Antibody Fv variants against a HigA family antidote protein

The target was an addiction module antidote protein of the HigA family from Labilibaculum, possibly a single domain of it.

Target sequence: MRQSITKAMKTIDNLTPYIATHLGEVLSDELEANGITQTEFSKTTGINKNLLTEIIEGKQNINGELSIMLEQALGIHAEYWLELQKNYESDRTKIEVTNKAC

Starting Fv: VH: QVQLVQSGAEVKKPGASVKVSCKASGYTFTDDGLNWVRQAPGQGLEWMGWISPGLGFINYAQKVQGRVTMTADTSTSTAYMDLRSLRSDDTAVYYCARALDDDGVLLMDVWGQGTTVTVSS VL: DIVMTQTPLSLSVTPGQPASISCKSSQSLETPDGPTFLYWYLQKPGQPPQLLIYKVSNRFSGVPDRFSGSGSGTDFTLKISRVEAEDVGIYYCMQDLTAPDTFGQGTKVEIK

A model of the two together, with the target as the first chain:
């Protein structure tokens, strides 16, 4: 049955998972693009190196205070960082639900 | 050969300012940061802040925030530390020290010879 | 600020004998899957400080192997297996896990 095969192919395409991007990946990319090491960034911002490592690895979220530190250091609005974090949590949930339905 | 050569000793009155220079040679000045560290007579070491000449980053120790300005002149490979509103407890030897990034740690691997600043009435 | 506490504050050592200096931090200097931000400096009489040890136990270039560092978390030790006349000076531990960088009070090592 031809419609059955076509529907299955469409279902596979529609199940393309969203990639959940933690703000830490974006932060890491920004640092690399500007030639800033994590240790230099920690020293400049006063963000603890342990905390910075955890954020970049996606193991720790940020709060409002840290989002302001990121804005002051990189010139990217604090709200942008917080929105990335919010979107990460939502996208991760969607991916988990999708993977279980398969 | 990496070297940091500082300006000479200074004697100042309270309320004055002092500007200490630190001339770098033997490495690309914009590749590494510089720390400023001071040592009061008979006392330990106190970090005052650092500057990254290549990135334009600066962080001052809270104790001297508002009184210190750190600058760098890339054309002469020279860093400066300007300390204002001097007090008698600012009497110290002032050091510059390179911040070499070595695989995720910052080493103060090369130090200037030190600049003695004496603040007395 | 992370407080670094050294003991003893002064040592008088017979030449050729070992010396041991303790440094305690007010919070852990470790990072997950990364380095521990603990350093040792020596300031010889009339000289600027010089780097001896970084990452707890790594000897800086040109530092003799009689110097060794150890420890973890909040407790660190510098050992000199056999003290020589050139080892006289003040030893400082330091952390830069978080700014401001902070030093211990220093341990003066003298030959008796």
């Amino acid at each position: 049955m031809r419609q059955s095969i076509t529907k299955a192919m469409k279902t596979i395409d529609n199940l393309t998972p969203y990639i959940a991007t933690h703000l830490g990946e974006v932060l890491s990319d920004e640092l690399e693009a500007n030639g800033i090491t994590q240790t230099e960034f920690s020293k400049t911002t006063g963000i603890n190196k342990n905390l910075l490592t955890e954020i970049i690895e996606g193991k720790q979220n940020i709060n409002g205070e840290l989002s302001i530190m990121l804005e002051q250091a990189l010139g990217i609005h604090a709200e942008y960082w917080l929105e990335l974090q919010k979107n990460y949590e939502s996208d991760r949930t969607k991916i988990e639900v999708t993977n279980k339905a398969c | 050969q990496v070297q940091l050569v500082q300006s000479g000793a200074e004697v100042k009155k309270p309320g004055a300012s002092v500007k200490v220079s630190c001339k770098a040679s033997g490495y690309t000045f914009t590749d590494d940061g510089l720390n400023w560290v001071r040592q009061a007579p008979g006392q330990g070491l106190e970090w005052m802040g650092w500057i990254s000449p290549g990135l334009g980053f600066i962080n001052y120790a809270q104790k001297v925030q508002g009184r210190v300005t750190m600058t760098a002149d890339t054309s002469t490979s020279t860093a400066y530390m300007d300390l204002r509103s001097l007090r008698s407890d600012d009497t110290a030897v002032y050091y510059c020290a390179r911040a070499l990034d070595d695989d995720g740690v910052l080493l103060m691997d090369v130090w200037g010879q030190g600049t003695t600043v004496t603040v007395s009435s | 600020d992370i407080v670094m506490t050294q003991t003893p504050l002064s040592l008088s050592v017979t030449p050729g004998q070992p010396a041991s200096i303790s440094c305690k931090s007010s919070q852990s200097l470790e990072t997950p899957d990364g380095p521990t931000f603990l350093y040792w400096y020596l300031q010889k009489p009339g000289q600027p400080p010089q780097l001896l040890i970084y990452k707890v136990s790594n000897r800086f270039s040109g530092v003799p192997d009689r110097f060794s560092g150890s420890g973890s978390g909040t407790d660190f030790t510098l050992k000199i297996s056999r003290v020589e006349a050139e080892d006289v000076g003040i030893y400082y531990c330091m952390q830069d896990l978080t700014a401001p960088d902070t030093f211990g009070q220093g341990t003066k090592v003298e030959i008796k």

The site comprised target helix residues T39, E40, S42, K43, T44, T45, K49 and N50, together with loop residues G35, I36, T37, G46 and N48. Binder residues carry the prefix HC (heavy chain) or LC (light chain), and residues without a prefix belong to the target. Numbering runs sequentially along each chain and follows no antibody scheme. All structures and binding outcomes here were predicted by computation, and none was measured. A script chose the edits, and each variant was compared with the parent sequence, meaning the best design up to that point.

1. HC L55K changed a CDR-H2 leucine that had rested against I36. Predicted binding was stronger. The lysine lay along E40, formed a salt bridge with it and hydrogen bonded to the G35 backbone. Elsewhere, the HC G104 backbone gained a hydrogen bond to T39, and HC D101 no longer sat near the like charge of E40. A long, positive side chain probably suited this acidic part of the site better than leucine. The edit was carried forward.

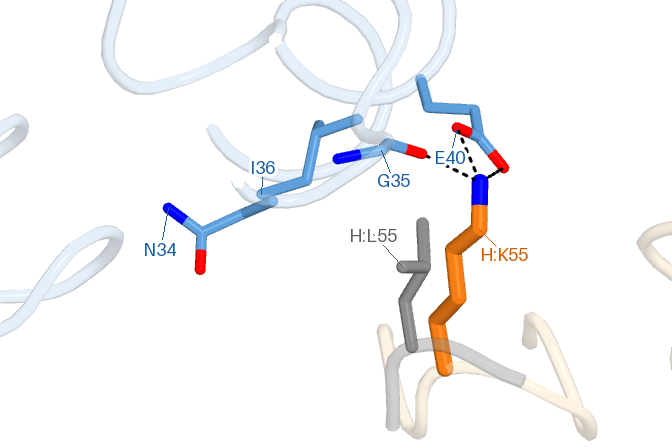
HC L55K is shown with the old side chain in gray, the new one in orange, and target N34, G35, I36 and E40 in blue. Throughout, dashed lines are the polar contacts of just the one model drawn; the text follows the consensus of the predictions, so the two can differ.

2. HC F57L/N59F was combined with LC D96Y. In CDR-H2, HC F57 had covered I36 and T44, while HC N59 had touched T44 and hydrogen bonded to the K43 backbone. In CDR-L3, the LC D96 backbone had bonded to K49. The variant ranked far lower and was dropped. Its placement on the target was too uncertain for contacts to be read. Exchanging two small polar residues for aromatic rings may have disrupted the fit, but no single edit could be blamed.

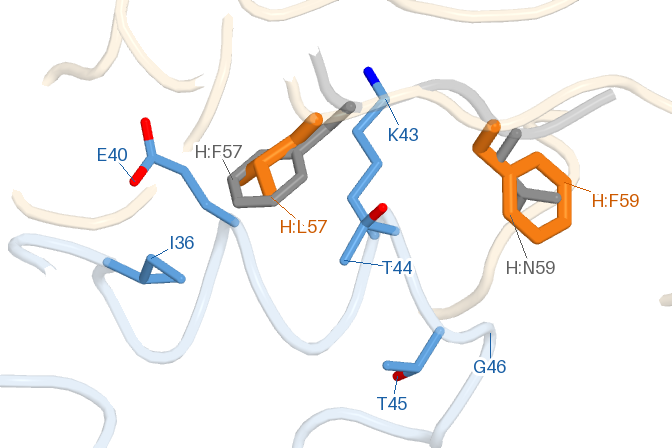
HC N59F and HC F57L are shown with target I36, E40, K43, T44, T45 and G46.

3. HC N59T put threonine in place of the asparagine that bonded to the K43 backbone and leaned on T44. Predicted binding weakened, so the parent sequence stayed. Threonine preserved the hydrogen bond but lost the packing on T44, and a new contact between HC W47 and K43 did not compensate. The shorter, branched side chain apparently could do only part of the asparagine's job.

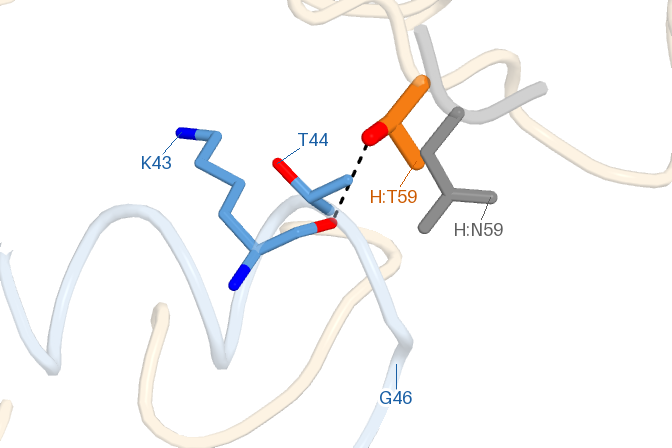
HC N59T is shown beside target K43, T44 and G46.

4. HC L106V shortened a CDR-H3 residue that had lain against T39 and K43. The ranking was essentially unchanged, and the edit was not kept. Valine only grazed T39, the HC G104 bond to T39 disappeared, and CDR-L1 lost some packing on K49 and N50. In return, HC W47 met K43 and LC D96 formed a salt bridge with K49, so gains and losses may have cancelled.

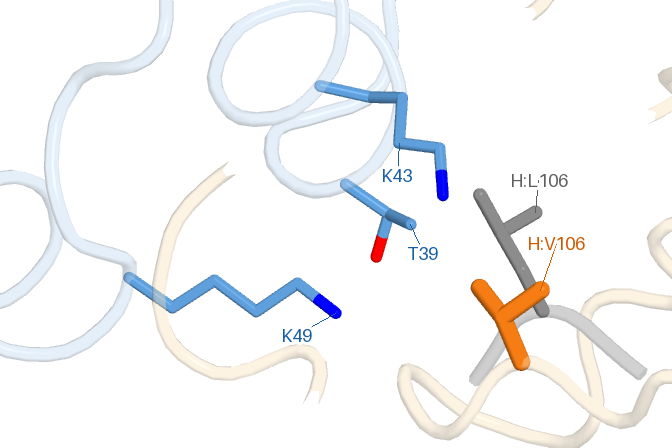
HC L106V is shown with target T39, K43 and K49.

5. LC E30Q/T31I/T98N altered CDR-L1 and CDR-L3. LC E30 had brushed N50, LC T31 had packed against K49 and N50, and LC T98 had touched N48 while bonding to the G46 backbone. Predicted binding stayed about level, and the parent sequence was retained. LC I31 extended its contacts to T53, but LC N98 lost the G46 bond and LC Q30 made no lasting contact. HC D101 also came close to E40 again. The added packing was perhaps offset by these polar changes.

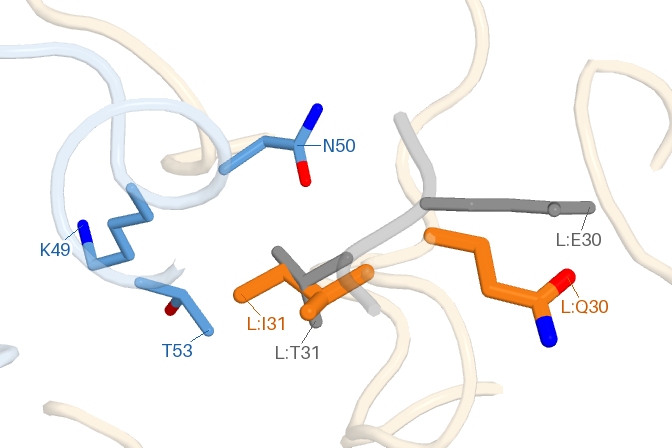
LC T31I and LC E30Q are shown near target K49, N50 and T53.

6. HC D101E/L106F came together with LC F37Y. In the parent sequence, HC D101 in CDR-H3 had scarcely reached T37, HC L106 had contacted T39 and K43, and LC F37 in CDR-L1 had rested on K49. This variant ranked higher and became the parent sequence. HC E101 packed against and hydrogen bonded to both T37 and T39, despite lying near the negative E40. HC F106 added E40 to the leucine's contacts, although HC W50 lost its own contact there, and LC Y37 stayed on K49. Longer reach from CDR-H3 was a plausible explanation, but the three edits were not separated.

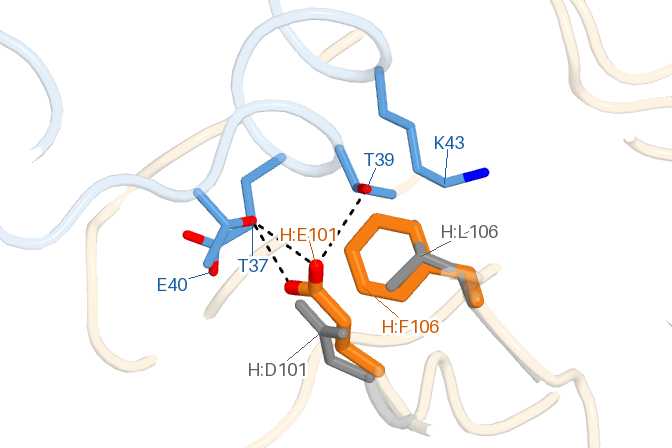
HC D101E and HC L106F are shown with target T37, T39, E40 and K43.

7. HC F57N replaced the ring that by then spanned I36, E40 and T44 with a small amide. Weaker predicted binding followed, and the edit was discarded. Asparagine held only T44, while the hydrogen bonds from HC E101 to T39 and from LC T98 to G46 were lost. The patch around I36 seemed to need a nonpolar side chain able to cover it.

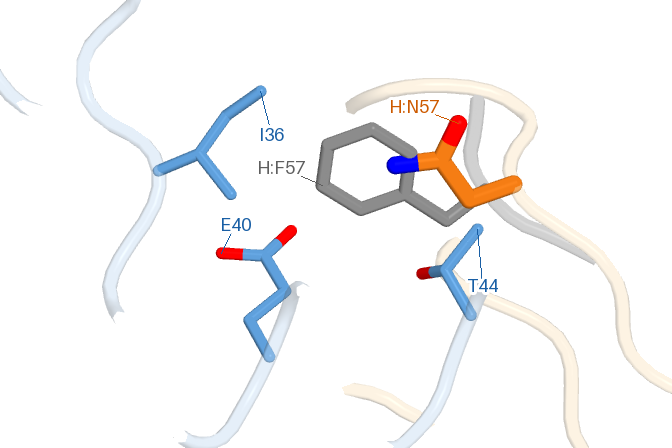
HC F57N is shown against target I36, E40 and T44.

8. HC W50A/F57E was paired with LC L97D. HC W50 in CDR-H2 had packed against K43, and HC F57 against I36, E40 and T44. LC L97 in CDR-L3 had touched N48 and shared a backbone-to-backbone hydrogen bond with K49. Predicted binding was far weaker, and the variant was set aside. The Fv adopted a different pose near the target's N terminus, where LC D97 formed a salt bridge with K10, HC A50 skimmed I5, and HC E57 skimmed S4 and I5. Removing three hydrophobic side chains at once probably left too little to hold the original site.

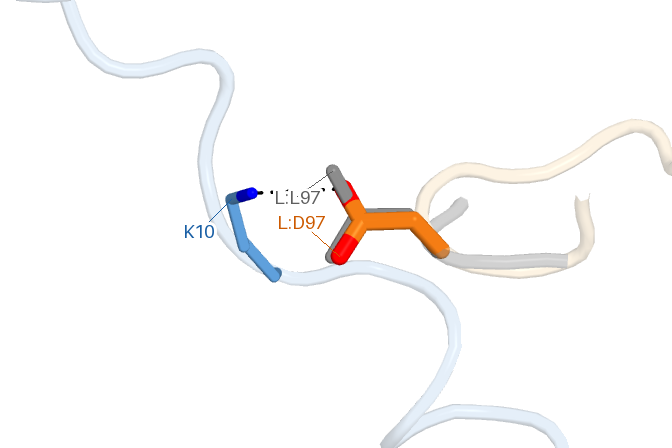
LC L97D is shown with target K10, with the old binder laid onto the new pose.

9. HC N59W placed a bulky indole where asparagine had engaged the K43 backbone and T44. The variant ranked far below the parent sequence and was not kept. Tryptophan gave up both interactions and lay against T45 and G46 instead, and LC T98 lost its bond to the G46 backbone. The ring was probably too large for the asparagine's place and may have disturbed the neighboring light chain contact.

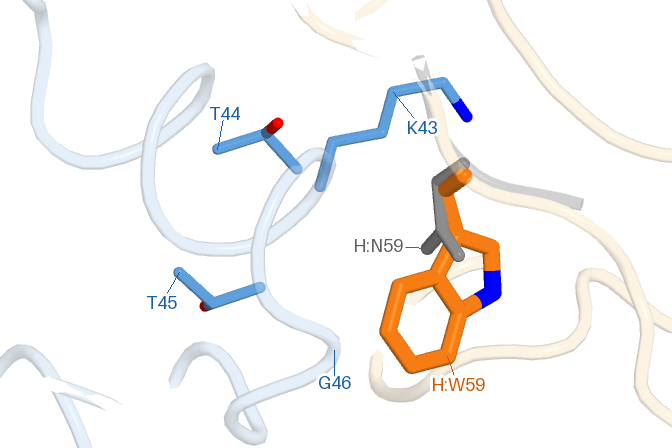
HC N59W is shown with target K43, T44, T45 and G46.

10. HC N59H/E101K changed two hydrogen-bonding residues. HC N59 had bonded to the K43 backbone and touched T44, and HC E101 had bonded to T37 and T39. Predicted binding was weaker, and neither edit was retained. Histidine bonded to the backbone of T44 instead, while lysine left both threonines for a salt bridge with E40. The LC T98 bond to G46 also went. The new charge pair apparently did not repay the lost hydrogen bonds, although the cost could not be divided between the edits.

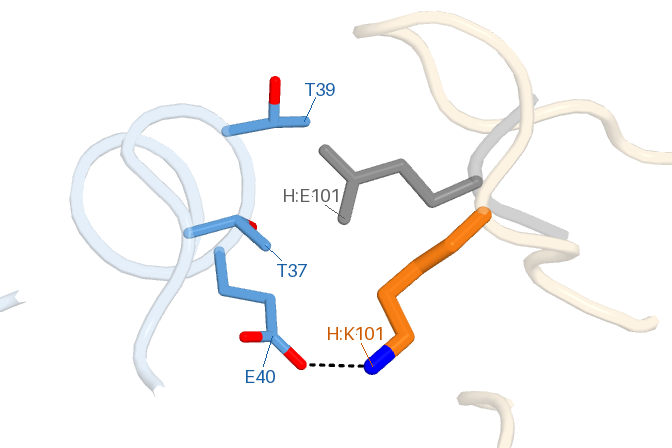
HC E101K is shown with target T37, T39 and E40.

11. LC E30S removed a CDR-L1 carboxylate that had made only glancing contact with N50. The variant ranked about level with the parent sequence, which stayed in place. Serine found no steady partner, and LC P32 stopped packing against N50. The glutamate side chain appeared to contribute little.

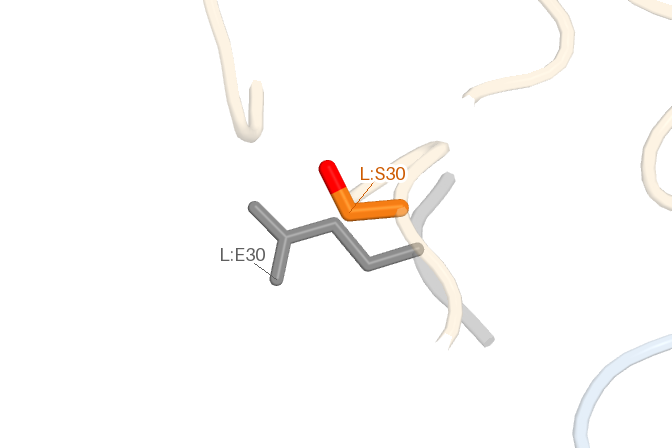
LC E30S is shown with no target residue close enough to be drawn.

12. HC F57L, this time alone, exchanged the aromatic ring over I36, E40 and T44 for an aliphatic side chain. Predicted binding strengthened, and the edit entered the parent sequence. Leucine kept all three contacts and HC W50 regained its packing on E40, though LC P32 lost its packing on N50. Unlike asparagine, leucine preserved the nonpolar cover, and its smaller size may have let the nearby tryptophan settle. In hindsight, this edit alone was unlikely to explain the drop in variant 2.

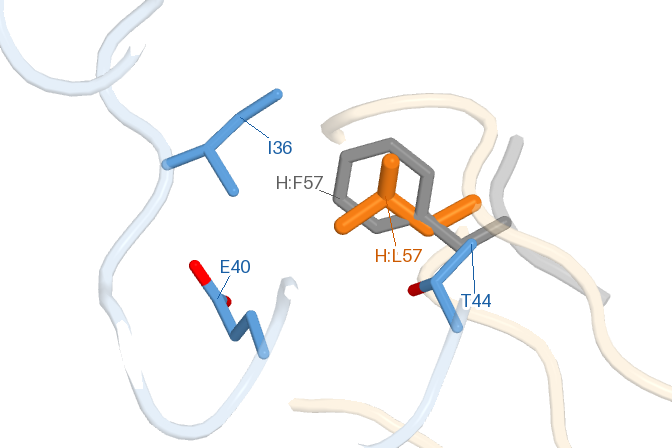
HC F57L is shown against target I36, E40 and T44.

13. HC I58L moved the branch point of a CDR-H2 residue that had only brushed T44. Predicted binding hardly changed, and isoleucine was kept. Leucine made the same marginal contact, and no other contact shifted. Although it lay between two sensitive positions, this side chain probably pointed away from the interface.

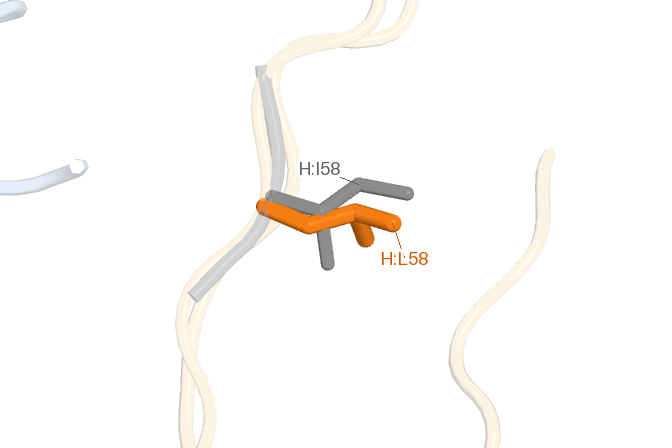
HC I58L is shown without target residues, none being near enough to draw.

14. LC T31S/T98Q replaced two threonines. In the current parent sequence, LC T31 had packed against N50, and LC T98 had both touched and hydrogen bonded to N48. The variant ranked higher, and both edits were carried forward. Glutamine maintained the N48 interactions, serine barely reached N50, and the LC E30 backbone gained a hydrogen bond to N50. LC D33 lost both an unfavorable approach to E57 and a salt bridge with K59. The smaller serine may have allowed CDR-L1 to reposition, but neither edit was tested alone.

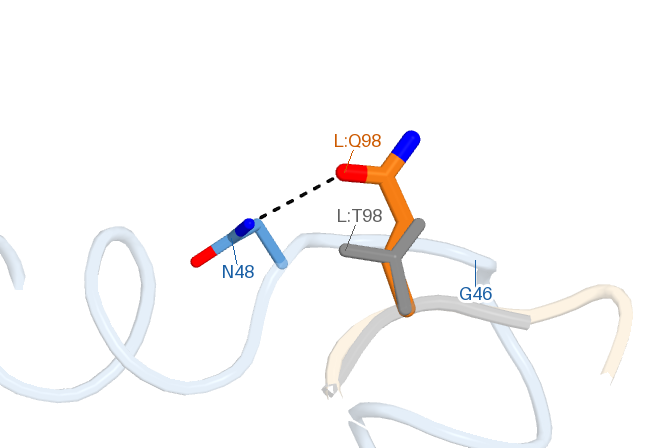
LC T98Q is shown with target G46 and N48.

15. HC I58T introduced a hydroxyl where isoleucine had lightly touched T44. The ranking held about steady, so the parent sequence was unchanged. Threonine was just as peripheral, and HC L57 lost its packing on E40 without evident cost. Together with variant 13, this suggested that the position tolerated modest changes in shape and polarity.

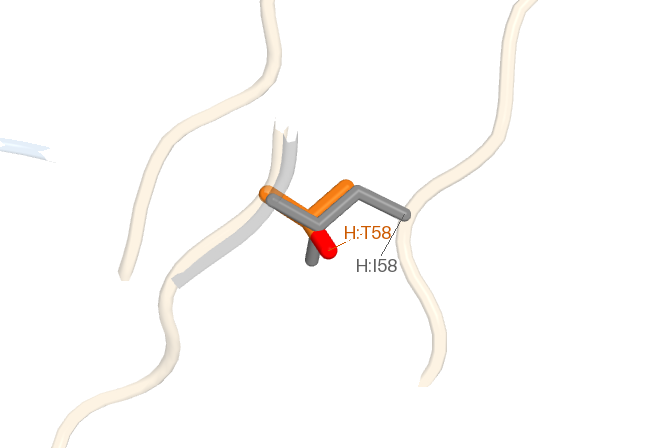
HC I58T is shown with no target residue within drawing distance.

16. LC E30S was tried again, now that the glutamate's backbone hydrogen bonded to N50. Predicted binding was about the same, and the edit was not adopted. Serine made the same bond, and LC L97 picked up a contact with N50. Because the bond came from the main chain, the identity of the side chain probably mattered little.

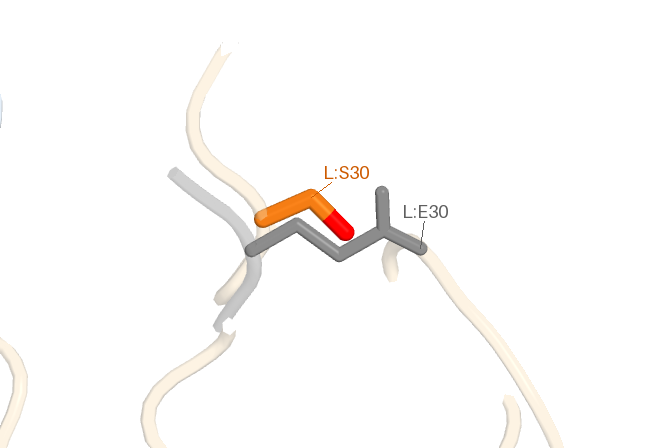
LC E30S is shown alone, as no target residue lies close enough to draw.

17. HC V105S was joined by LC P32F. The CDR-H3 valine had grazed T39, and the CDR-L1 proline had grazed N50. The variant ranked roughly even with the parent sequence and was not kept. HC S105 made faint contact with T39 and K49, as did LC F32 with E54. The HC G104 backbone switched its hydrogen bond from T39 to K49, and LC D96 gained a salt bridge with K49. Neither new side chain packed firmly, which may explain the lack of effect.

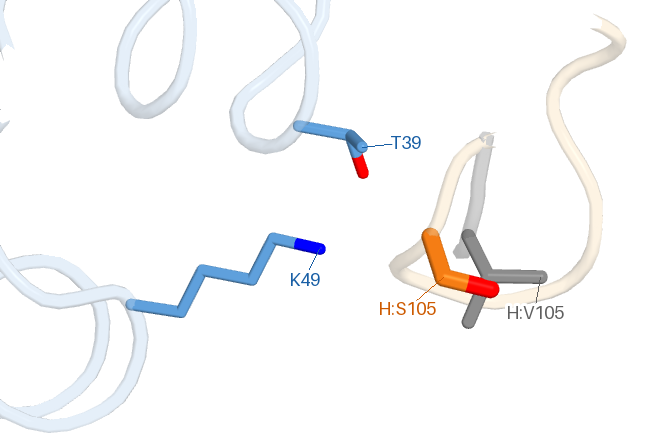
HC V105S is shown with target T39 and K49.

18. HC N59L substituted a nonpolar residue of similar size for the asparagine that bonded to the K43 backbone and rested on T44. The variant ranked lower, and asparagine stayed. Leucine packed against K43 and T44, but its side chain could not hydrogen bond, and HC N35 in CDR-H1 also lost its bond to K43. New contacts with T44 from HC W50 and the HC I58 backbone did not make up the difference. Read alongside the threonine variant, this suggested that the position needed both the K43 backbone bond and the T44 packing.

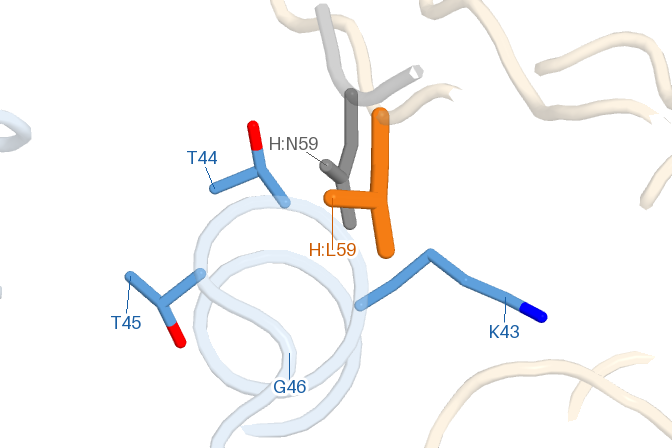
HC N59L is shown with target K43, T44, T45 and G46.

The best design overall was variant 14, which carried HC L55K/F57L/D101E/L106F and LC T31S/F37Y/T98Q. It ranked far higher than the starting Fv, and its interface was predicted with confidence.

Final Fv: VH: QVQLVQSGAEVKKPGASVKVSCKASGYTFTDDGLNWVRQAPGQGLEWMGWISPGKGLINYAQKVQGRVTMTADTSTSTAYMDLRSLRSDDTAVYYCARALEDDGVFLMDVWGQGTTVTVSS VL: DIVMTQTPLSLSVTPGQPASISCKSSQSLESPDGPTYLYWYLQKPGQPPQLLIYKVSNRFSGVPDRFSGSGSGTDFTLKISRVEAEDVGIYYCMQDLQAPDTFGQGTKVEIK

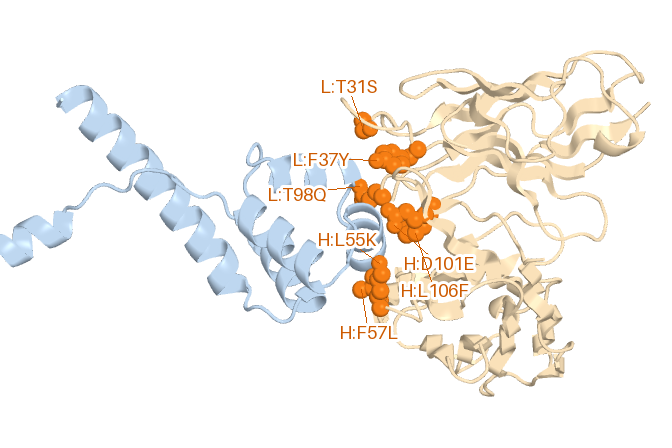
The whole final complex is shown with the target in pale blue, the binder in pale orange, and side chains that differ from the start as orange spheres.

The predictions favored a binder that surrounded target E40, K43 and T44. K43 was held by hydrogen bonds from HC N35 and HC N59, a salt bridge from LC D101, and packing from HC W50 and HC F106. At HC 55 they favored a positive side chain that reached E40, and at HC 57 a hydrophobic one over I36 and T44, with leucine above phenylalanine and phenylalanine above asparagine. At HC 59 they favored asparagine, and every variant that replaced it ranked lower.

Around this core, the favored design had glutamate at HC 101 bonding to T37 and T39, phenylalanine at HC 106, and light chain support along N48, K49 and N50. That support came from LC Y37, LC L97, LC Q98 and several backbone hydrogen bonds, with a small serine at LC 31. The edits among these were favored only in groups. The changes tried at HC 58, HC 105, LC 30 and LC 32 made little difference. The predictions argued against a bulky ring at HC 59, a small polar residue at HC 57, and stripping the hydrophobic side chains from HC 50, HC 57 and LC 97 together.